How does an antibody grip a surface where greasy side chains lie among charges and exposed backbone? That is the problem at this site on a bacterial glutathione peroxidase: nonpolar groups need covering, while any polar group that loses its water needs a new partner. Every structure and binding effect described here is a computer prediction, not a measurement.

The target sequence: MTDVLPDRLCVDPDSPFHDADVLAKGIGVRFKGEEKTNVEEYCVSEGWVRLAVGNRVDRRGKALTVKLQGPVEPYVKGE

The starting antibody Fv: VH: EVQLVESGGGLVQPDGSLRLSCAVSGYSIFDFYAMNWIRQTPGKGLEWVASVYYDGSTDYNPSVKGRITISRDGSKNTFYLQMNSLRAEDTAVYYCAKLVRGMGYEYFDVWGQGTLVTVSS VL: DIQLTQSPSSLSASVGDRVTITCRASKSIRSDLLNKLNWYQQKPGRAPKLLIYAASILQSGVPSRFSGSGSGTHFTLTISSLQPEDFATYYCQQAYSDPWTFGQGTKVEIK

Structure prediction before any mutation:
Amino acid sequence: MTDVLPDRLCVDPDSPFHDADVLAKGIGVRFKGEEKTNVEEYCVSEGWVRLAVGNRVDRRGKALTVKLQGPVEPYVKGE
Amino acid sequence: EVQLVESGGGLVQPDGSLRLSCAVSGYSIFDFYAMNWIRQTPGKGLEWVASVYYDGSTDYNPSVKGRITISRDGSKNTFYLQMNSLRAEDTAVYYCAKLVRGMGYEYFDVWGQGTLVTVSS
Amino acid sequence: DIQLTQSPSSLSASVGDRVTITCRASKSIRSDLLNKLNWYQQKPGRAPKLLIYAASILQSGVPSRFSGSGSGTHFTLTISSLQPEDFATYYCQQAYSDPWTFGQGTKVEIK
């Protein structure tokens, strides 16, 4: 049975798109058909991901990210 | 299939230097989130030593800062650990390991077989 | 630094036994509902192998007799029916803050 995943999901607890219950399932993301291992946020309908830049953080201690456009497919790892 | 093979270990005198290599096959080192060195001693167990991230940034355990440098060479699909001013406490098996960062989690999914560094007195 | 203390340091058990290993963190390693704790198995002469990440998520290819649980500062690894190939040392590792740290290990010996 395939889980229905949100259109947009973010690891930052302060984001309105944060969903701790979904994140706790172990979420992977394919971007342009390839698995990405540094995704901090995705949006399927708008077609983008935010990727962590190394271990760098901003002044609030949040991960620095870059936004890339393209097809996004989230999935539950192990399915 | 991703494989990591460490080399360059051996016997070295105190205050000496040594360069370890981690050769990667089956995958480009630039497609990993981060490459890492982790060392293991019978008395202290496992200790993270250093990371190099896909963007070239590096991070070090404070216990080794100033003496150790992690680097990479894309043309050889290999990353390195340069160790200077070696001490007896640096005696360990050194593993290279691939760090995975997912949405809210991190772990070391692929490890090499290790290379032994012995610092004699 | 976050210290991880495993209990027991070693144990002996028979094939078929249920084995439970604990890991205590010196402070909480939970971020929201995600517990940043991993479990590794290491056989003699071999590198560690990932079993479980985020406290309870089983790595692909790991037998279902392994399970993880716990939250905050107290975590357990359970082997529901010990097999001869499970003779190894088990390590917990926190991925909550730098530097990443490991527990001291629990050696499982089969009687």
């Amino acid at each position: 049975m395939t889980d229905v995943l949100p259109d947009r999901l973010c690891v930052d607890p302060d984001s309105p798109f944060h969903d701790a219950d979904v994140l706790a399932k172990g979420i992977g993301v394919r971007f342009k058909g390839e698995e990405k291992t540094n995704v901090e946020e995705y949006c399927v309908s708008e077609g983008w991901v935010r990727l962590a830049v190394g271990n760098r953080v901003d002044r609030r201690g949040k991960a620095l990210t870059v936004k890339l456009q393209g097809p996004v497919e989230p999935y539950v790892k192990g399915e | 299939e991703v494989q990591l093979v460490e080399s360059g270990g051996g016997l070295v005198q105190p205050d000496g230097s040594l360069r370890l290599s981690c050769a990667v096959s089956g995958y480009s080192i630039f497609d990993f989130y981060a490459m890492n060195w982790i060392r293991q001693t019978p008395g202290k167990g496992l200790e993270w030593v250093a990371s190099v991230y896909y963007d070239g940034s590096t991070d070090y355990n404070p216990s080794v800062k100033g003496r150790i440098t992690i680097s990479r060479d894309g043309s050889k699909n290999t990353f390195y650990l340069q160790m200077n001013s070696l001490r007896a406490e640096d005696t360990a098996v050194y593993y290279c390991a691939k760090l995975v960062r997912g949405m809210g989690y991190e772990y070391f999914d692929v490890w090499g077989q290790g290379t032994l560094v012995t610092v004699s007195s | 630094d976050i210290q991880l203390t495993q209990s027991p340091s070693s144990l002996s058990a028979s094939v078929g036994d249920r084995v439970t290993i604990t890991c205590r963190a010196s402070k909480s390693i939970r971020s929201d509902l995600l517990n940043k704790l991993n479990w590794y198995q290491q056989k003699p002469g071999r590198a560690p192998k990932l079993l479980i990440y985020a406290a309870s998520i089983l790595q692909s290819g790991v037998p279902s007799r392994f399970s993880g649980s716990g939250s905050g500062t107290h975590f357990t690894l359970t082997i529901s029916s010990l097999q001869p190939e499970d003779f190894a040392t088990y390590y917990c590792q926190q991925a909550y803050s730098d530097p990443w740290t490991f527990g001291q290990g629990t050696k499982v010996e089969i009687k």

Residues are numbered sequentially along each chain. At the start, the third heavy-chain loop (CDR-H3) meets a hydrophobic patch and the strand beside it, CDR-H1 and CDR-H2 meet target A52 to N55, and the first light-chain loop (CDR-L1) lies along a short helix. Each mutant is made from, and compared with, the incumbent, the best design so far.

Is heavy-chain Y105N predicted to help, hurt or be neutral? Neutral. The CDR-H3 tyrosine rests against target G26 and K77 and hydrogen-bonds to the I27 backbone, whereas asparagine only grazes L23 and G26. New backbone hydrogen bonds, from heavy-chain D55 to target V53 and heavy-chain M103 to target V39, may offset the loss.

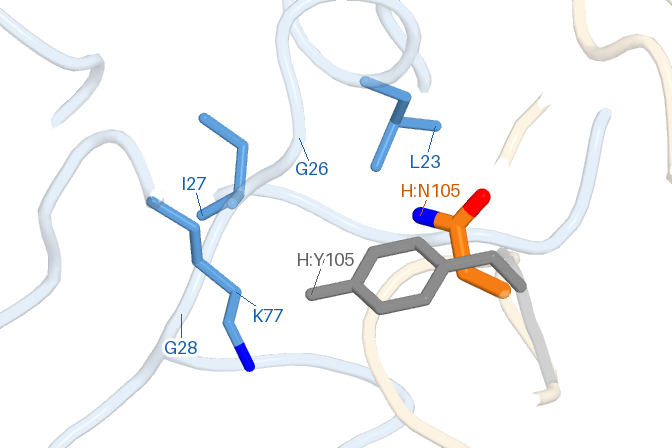
Heavy-chain Y105N near target G26, I27 and K77, with the old side chain gray, the new one orange and target residues blue. Each close-up shows one of several predicted models, with close polar atoms joined by dashes; a bond that most other predictions lack is treated as absent in the text.

Which is expected to bind more tightly, heavy-chain M103Y or the incumbent? The incumbent, by far. This CDR-H3 methionine nestles among target L9, V11, L23, I27, V29, V39 and Y42. The mutant cannot be placed reliably, perhaps because a rigid ring fits that hydrophobic pocket less well than a flexible chain.

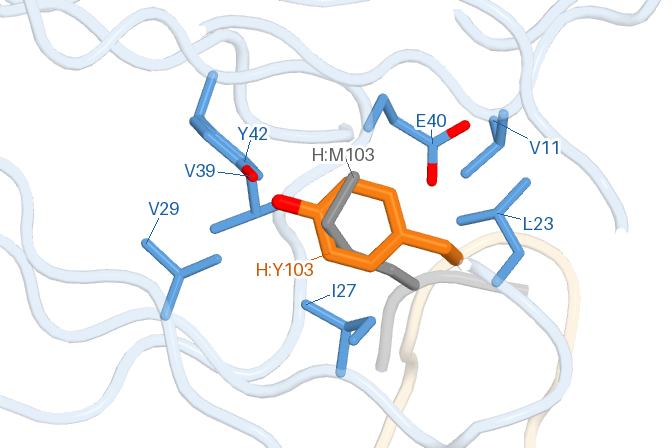
Heavy-chain M103Y with target V11, L23, I27, V39 and Y42.

Is heavy-chain Y53N better, worse or the same for predicted binding? About the same. The CDR-H2 tyrosine lies against target G54 and N55, and asparagine keeps only G54. The ring's contact with N55 seems dispensable here.

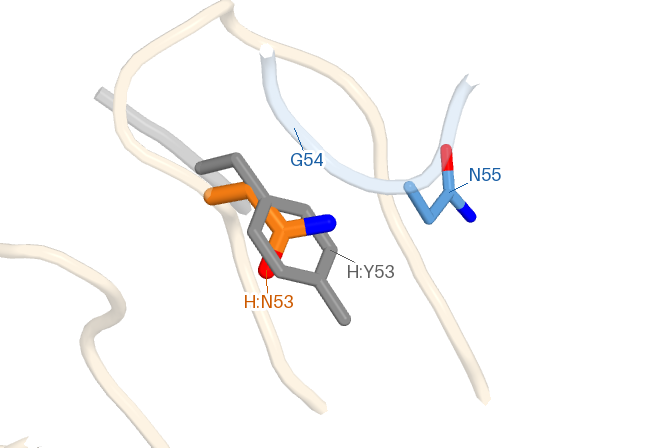
Heavy-chain Y53N beside target G54 and N55.

How does light-chain D32N change modelled binding? It erodes it severely. The CDR-L1 aspartate hydrogen-bonds to target H18 and touches A20; with asparagine, no dependable binding arrangement emerges. The two are nearly the same size, so the negative charge or the pair of acceptor oxygens probably matters.

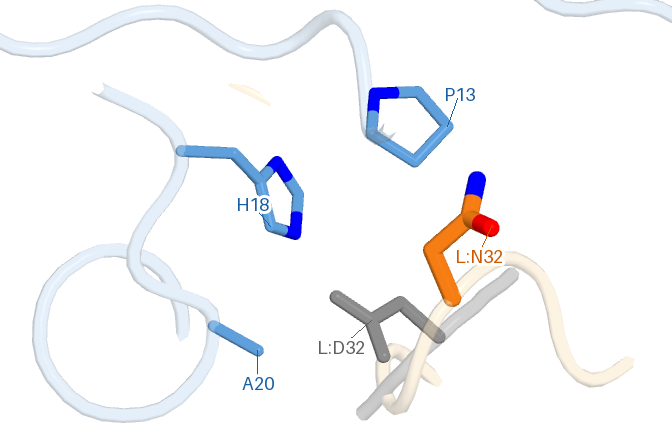
Light-chain D32N near target H18 and A20.

Suppose heavy-chain Y105W is introduced: what happens to binding? Little change is predicted. Tryptophan retains the contacts with target G26 and K77 and the hydrogen bond to the I27 backbone, and also leans on I27. The larger ring appears to fit without offering an advantage.

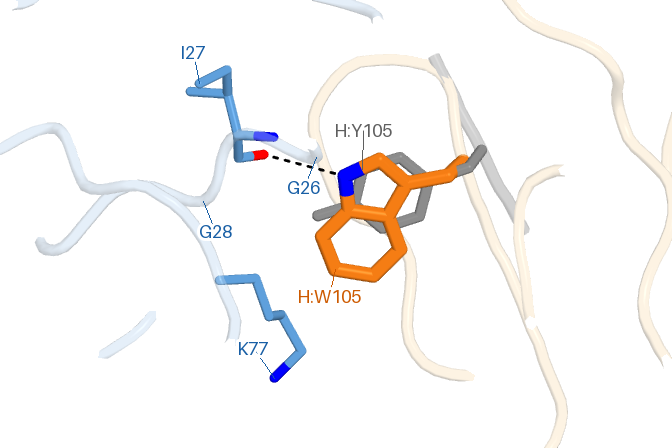
Heavy-chain Y105W with target G26, I27 and K77.

Does heavy-chain Y105Q make a weaker binder? Yes, weaker in the prediction. Glutamine replaces the ring that covers target G26 and K77, and the model no longer settles on a trustworthy complex. A polar amide may be a poor cover for this surface, though asparagine's tolerance shows that the penalty is not automatic.

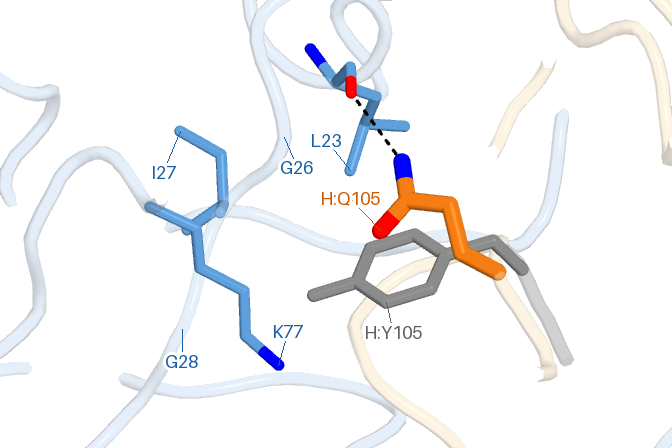
Heavy-chain Y105Q near target L23, G26, I27 and K77.

Should light-chain D98S help, hurt or make no difference? It is predicted to help, and becomes the incumbent. The CDR-L3 aspartate only brushes target N55, and serine makes no lasting contact. Elsewhere, heavy-chain Y33 gains contact with target A52, and heavy-chain D55 a backbone hydrogen bond to V53. Both also appear in the neutral Y105N mutant, so they hardly explain the gain. Shedding an unpaired charge at the rim may contribute.

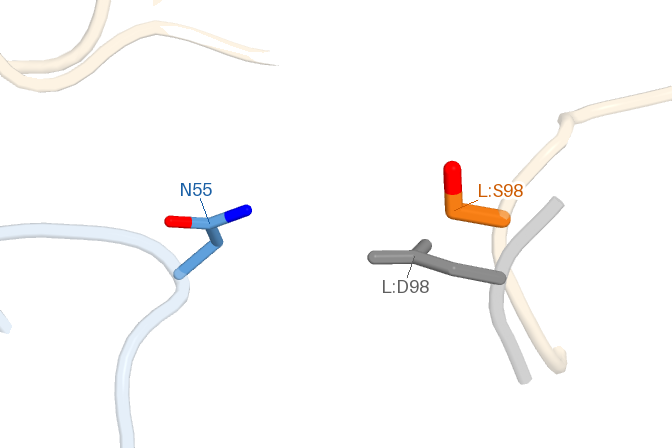
Light-chain D98S near target N55.

Between heavy-chain F30Y and the incumbent, which has the tighter predicted binding? Neither; they look equivalent. Neither ring at this CDR-H1 position stays in touch with the target. A hydrogen bond appears between heavy-chain S57 and the target's N55 backbone, without evident benefit.

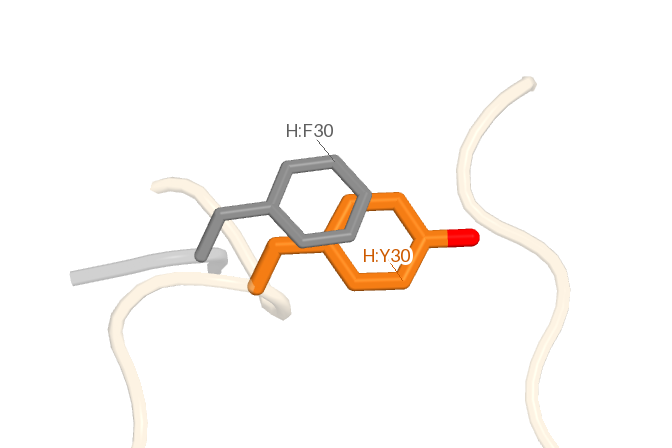
Heavy-chain F30Y, with no target residue close enough to draw.

With light-chain D98S in place, is heavy-chain Y105N better, worse or the same? Worse, by prediction. Asparagine gives up target G26, I27 and K77 for a glancing touch on L23. Heavy-chain M103 again bonds to the V39 backbone, but heavy-chain R101 loses target A52. The incumbent already has the heavy-chain D55 backbone bond, so there may be less to gain in compensation this time.

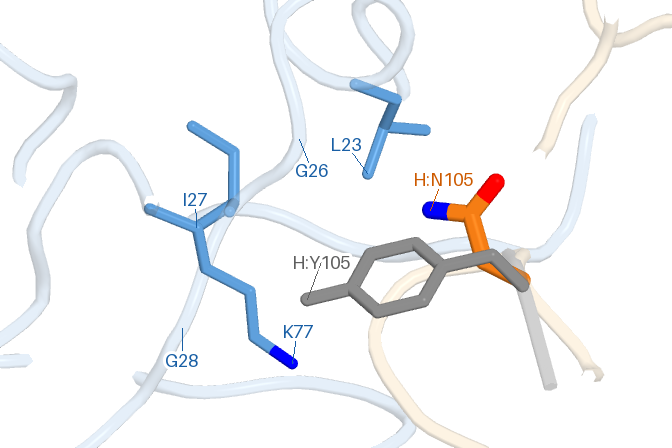
Heavy-chain Y105N on the light-chain D98S background, near target L23, G26, I27 and K77.

What does heavy-chain Y53V do to computed binding? It weakens it greatly. Like asparagine, valine keeps target G54 and loses N55, so that loss alone is no explanation. Here the neighbours shift too: heavy-chain Y54 gains hydrogen bonds to target N38 and A52, but heavy-chain Y33 and R101 leave A52, and heavy-chain D55 loses its backbone bond to target V53. Valine's branching close to the backbone may distort CDR-H2.

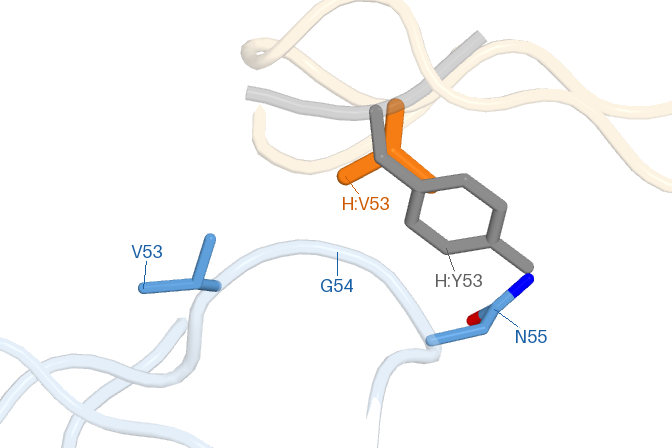
Heavy-chain Y53V beside target V53, G54 and N55.

What would happen with heavy-chain M103F? Binding would be expected to weaken. Phenylalanine keeps methionine's pocket contacts and adds hydrogen bonds with target V39 and E40 through the backbone. However, heavy-chain Y105 shifts from target G26 and the I27 backbone toward L23, and heavy-chain R101 loses A52. A ring seems to enter this pocket only by displacing its neighbours, and tyrosine's hydroxyl may add a further cost.

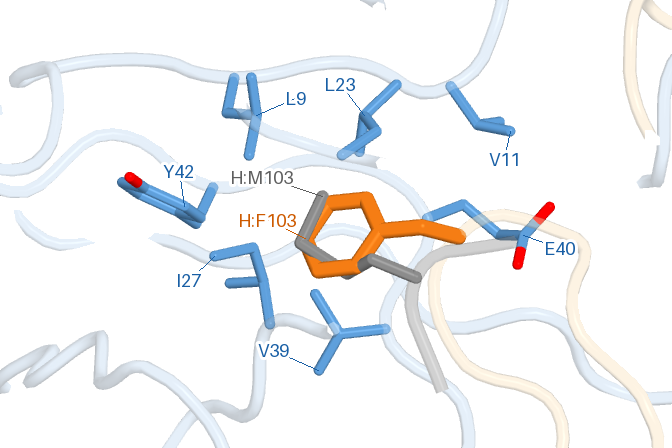
Heavy-chain M103F among target L9, V11, L23, I27, V39 and Y42.

Does heavy-chain Y105L weaken predicted binding? No, it strengthens it, and this mutant takes over as incumbent. Leucine still covers target G26 and K77 but gives up I27, hydrogen bond included. Heavy-chain M103 gains its backbone bond to V39 and heavy-chain R101 loses A52, just as with asparagine. The likely difference is that leucine keeps a compact nonpolar cover on the glycine and lysine.

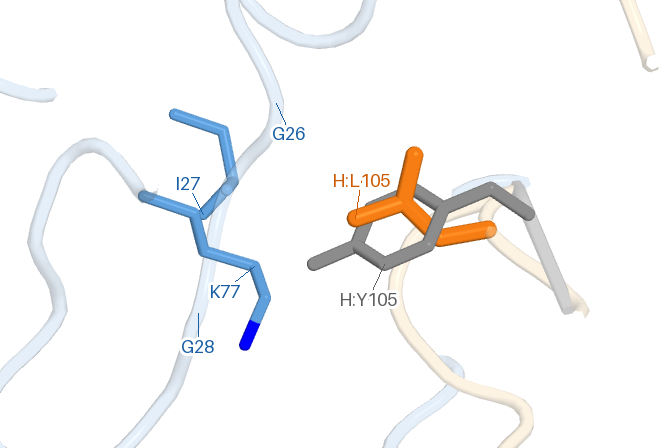
Heavy-chain Y105L with target G26, I27 and K77.

Helpful, harmful or neutral: how does light-chain L33G rate? Neutral in the model. The leucine sits against target A20 and D21 on the helix, while glycine only skims A20 and A24. Light-chain D32 also loses its hydrogen bond to H18, which suggests that this bond alone does not account for the aspartate's importance.

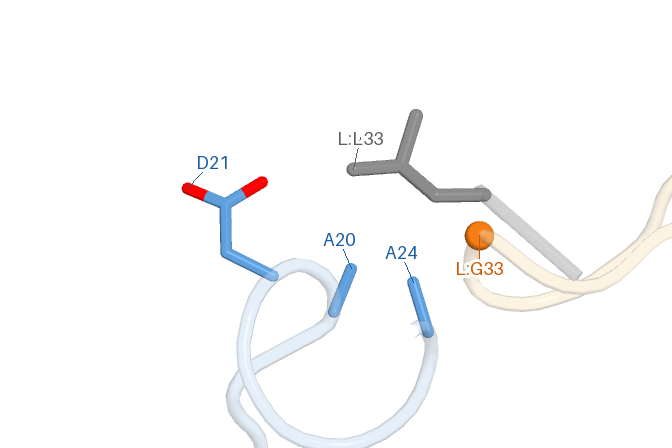
Light-chain L33G near target A20, D21 and A24.

Which should bind more tightly, heavy-chain R101L or the incumbent? The incumbent, by a wide predicted margin. The CDR-H3 arginine forms a salt bridge with target E40, and its backbone hydrogen-bonds with T37 and N38. Leucine keeps only the N38 bond. The charge pair probably both attracts the target and holds the loop against its strand.

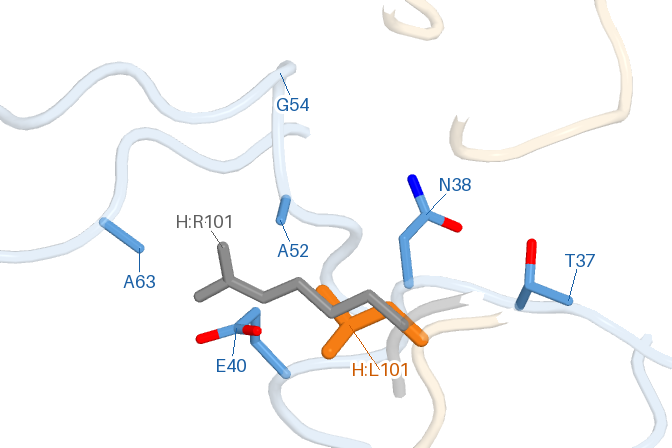
Heavy-chain R101L with target T37, N38 and E40.

Is heavy-chain Y107K expected to be better, worse or the same? Much worse. This CDR-H3 tyrosine makes only slight contact with target K77, yet the lysine mutant yields no credible complex. So small a contact does not explain the drop; the ring may serve the antibody's own structure.

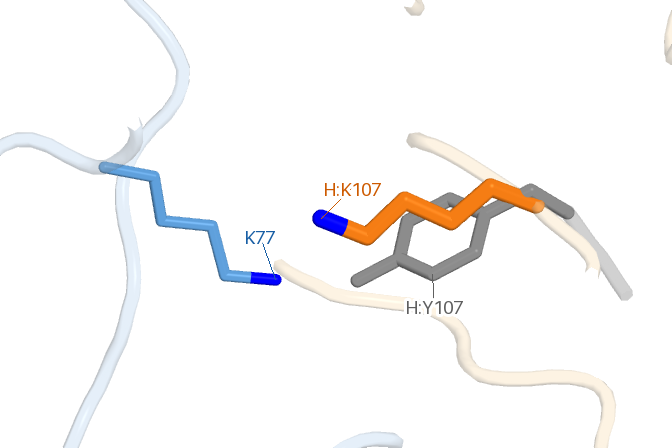
Heavy-chain Y107K near target K77.

How does heavy-chain Y107V affect predicted binding? It erodes it sharply. Valine loses the faint touch on target K77 and finds no other partner. Since uncharged valine and charged lysine both fare badly, the likelier cause is the missing tyrosine, which may brace CDR-H3 or the junction between the antibody chains.

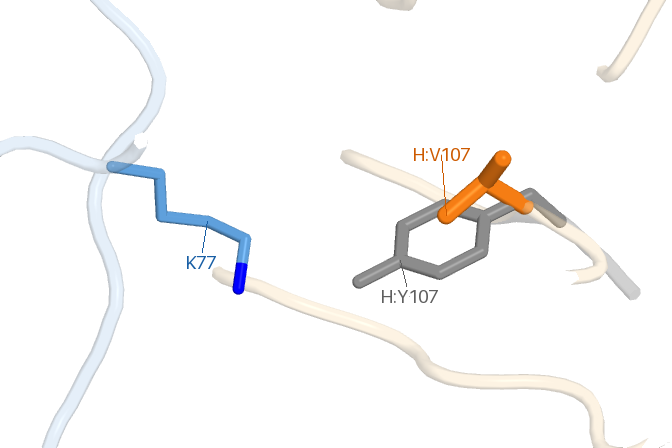
Heavy-chain Y107V near target K77.

Suppose light-chain L34I is made: what becomes of binding? It is predicted to improve, and the mutation is carried forward. The CDR-L1 leucine touches target L23 and A24, and isoleucine only L23. The contacts do not explain the gain, though the different branching might seat the loop better against the helix.

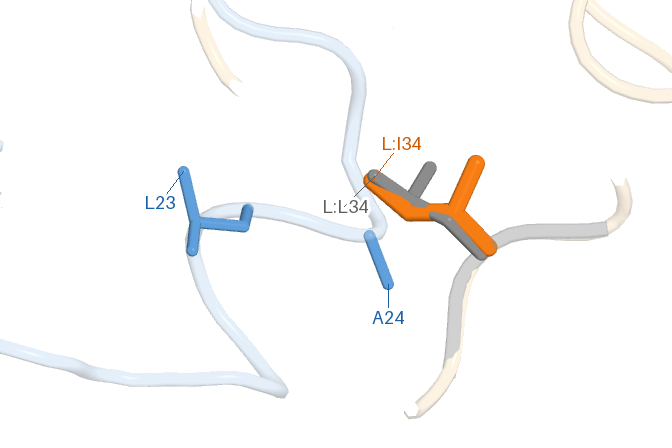
Light-chain L34I beside target L23 and A24.

Does light-chain I57D make a weaker binder? Yes, far weaker by computation. The CDR-L2 isoleucine lightly touches target K25, G26, K77 and G78, and aspartate just reaches A24, K25 and G26. Despite the nearby lysines, no salt bridge forms, so the carboxylate may lose water without gaining a partner.

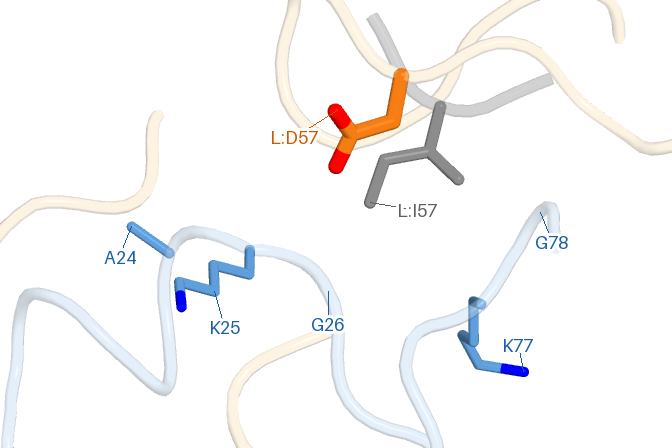
Light-chain I57D near target A24, K25, G26 and K77.

The best design overall carries light-chain D98S + heavy-chain Y105L + light-chain L34I. Its predicted binding is far better than that of the starting antibody, and its interface is modelled with confidence.

The final sequence: VH: EVQLVESGGGLVQPDGSLRLSCAVSGYSIFDFYAMNWIRQTPGKGLEWVASVYYDGSTDYNPSVKGRITISRDGSKNTFYLQMNSLRAEDTAVYYCAKLVRGMGLEYFDVWGQGTLVTVSS VL: DIQLTQSPSSLSASVGDRVTITCRASKSIRSDLINKLNWYQQKPGRAPKLLIYAASILQSGVPSRFSGSGSGTHFTLTISSLQPEDFATYYCQQAYSSPWTFGQGTKVEIK

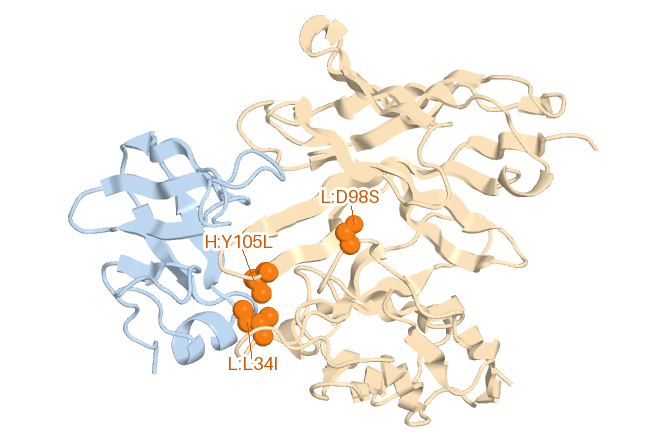
The whole final complex, with the target pale blue, the binder pale orange and side chains that differ from the start as orange spheres.

What, then, does this target want? At the centre, the predictions favor flexible methionine at heavy-chain 103 for the pocket around target L23, I27 and V39, and arginine at heavy-chain 101 to pair with E40 while the loop's backbone bonds along T37 to V39. Heavy-chain 105 does best with leucine over target G26 and K77, though tyrosine and tryptophan also serve. Along the helix, they favor aspartate at light-chain 32 near target H18 and isoleucine at light-chain 34 against L23. Heavy-chain Y33 and CDR-H2 hold target A52 to N55, with tyrosine or asparagine acceptable at heavy-chain 53, and serine is preferred to aspartate at nearby light-chain 98.

The predictions argue against rings at heavy-chain 103, amides at heavy-chain 105, valine at heavy-chain 53, aspartate at light-chain 57, and removing the charge of heavy-chain R101 or light-chain D32. They also favor keeping heavy-chain Y107, a reminder that a residue with little direct contact can still matter greatly.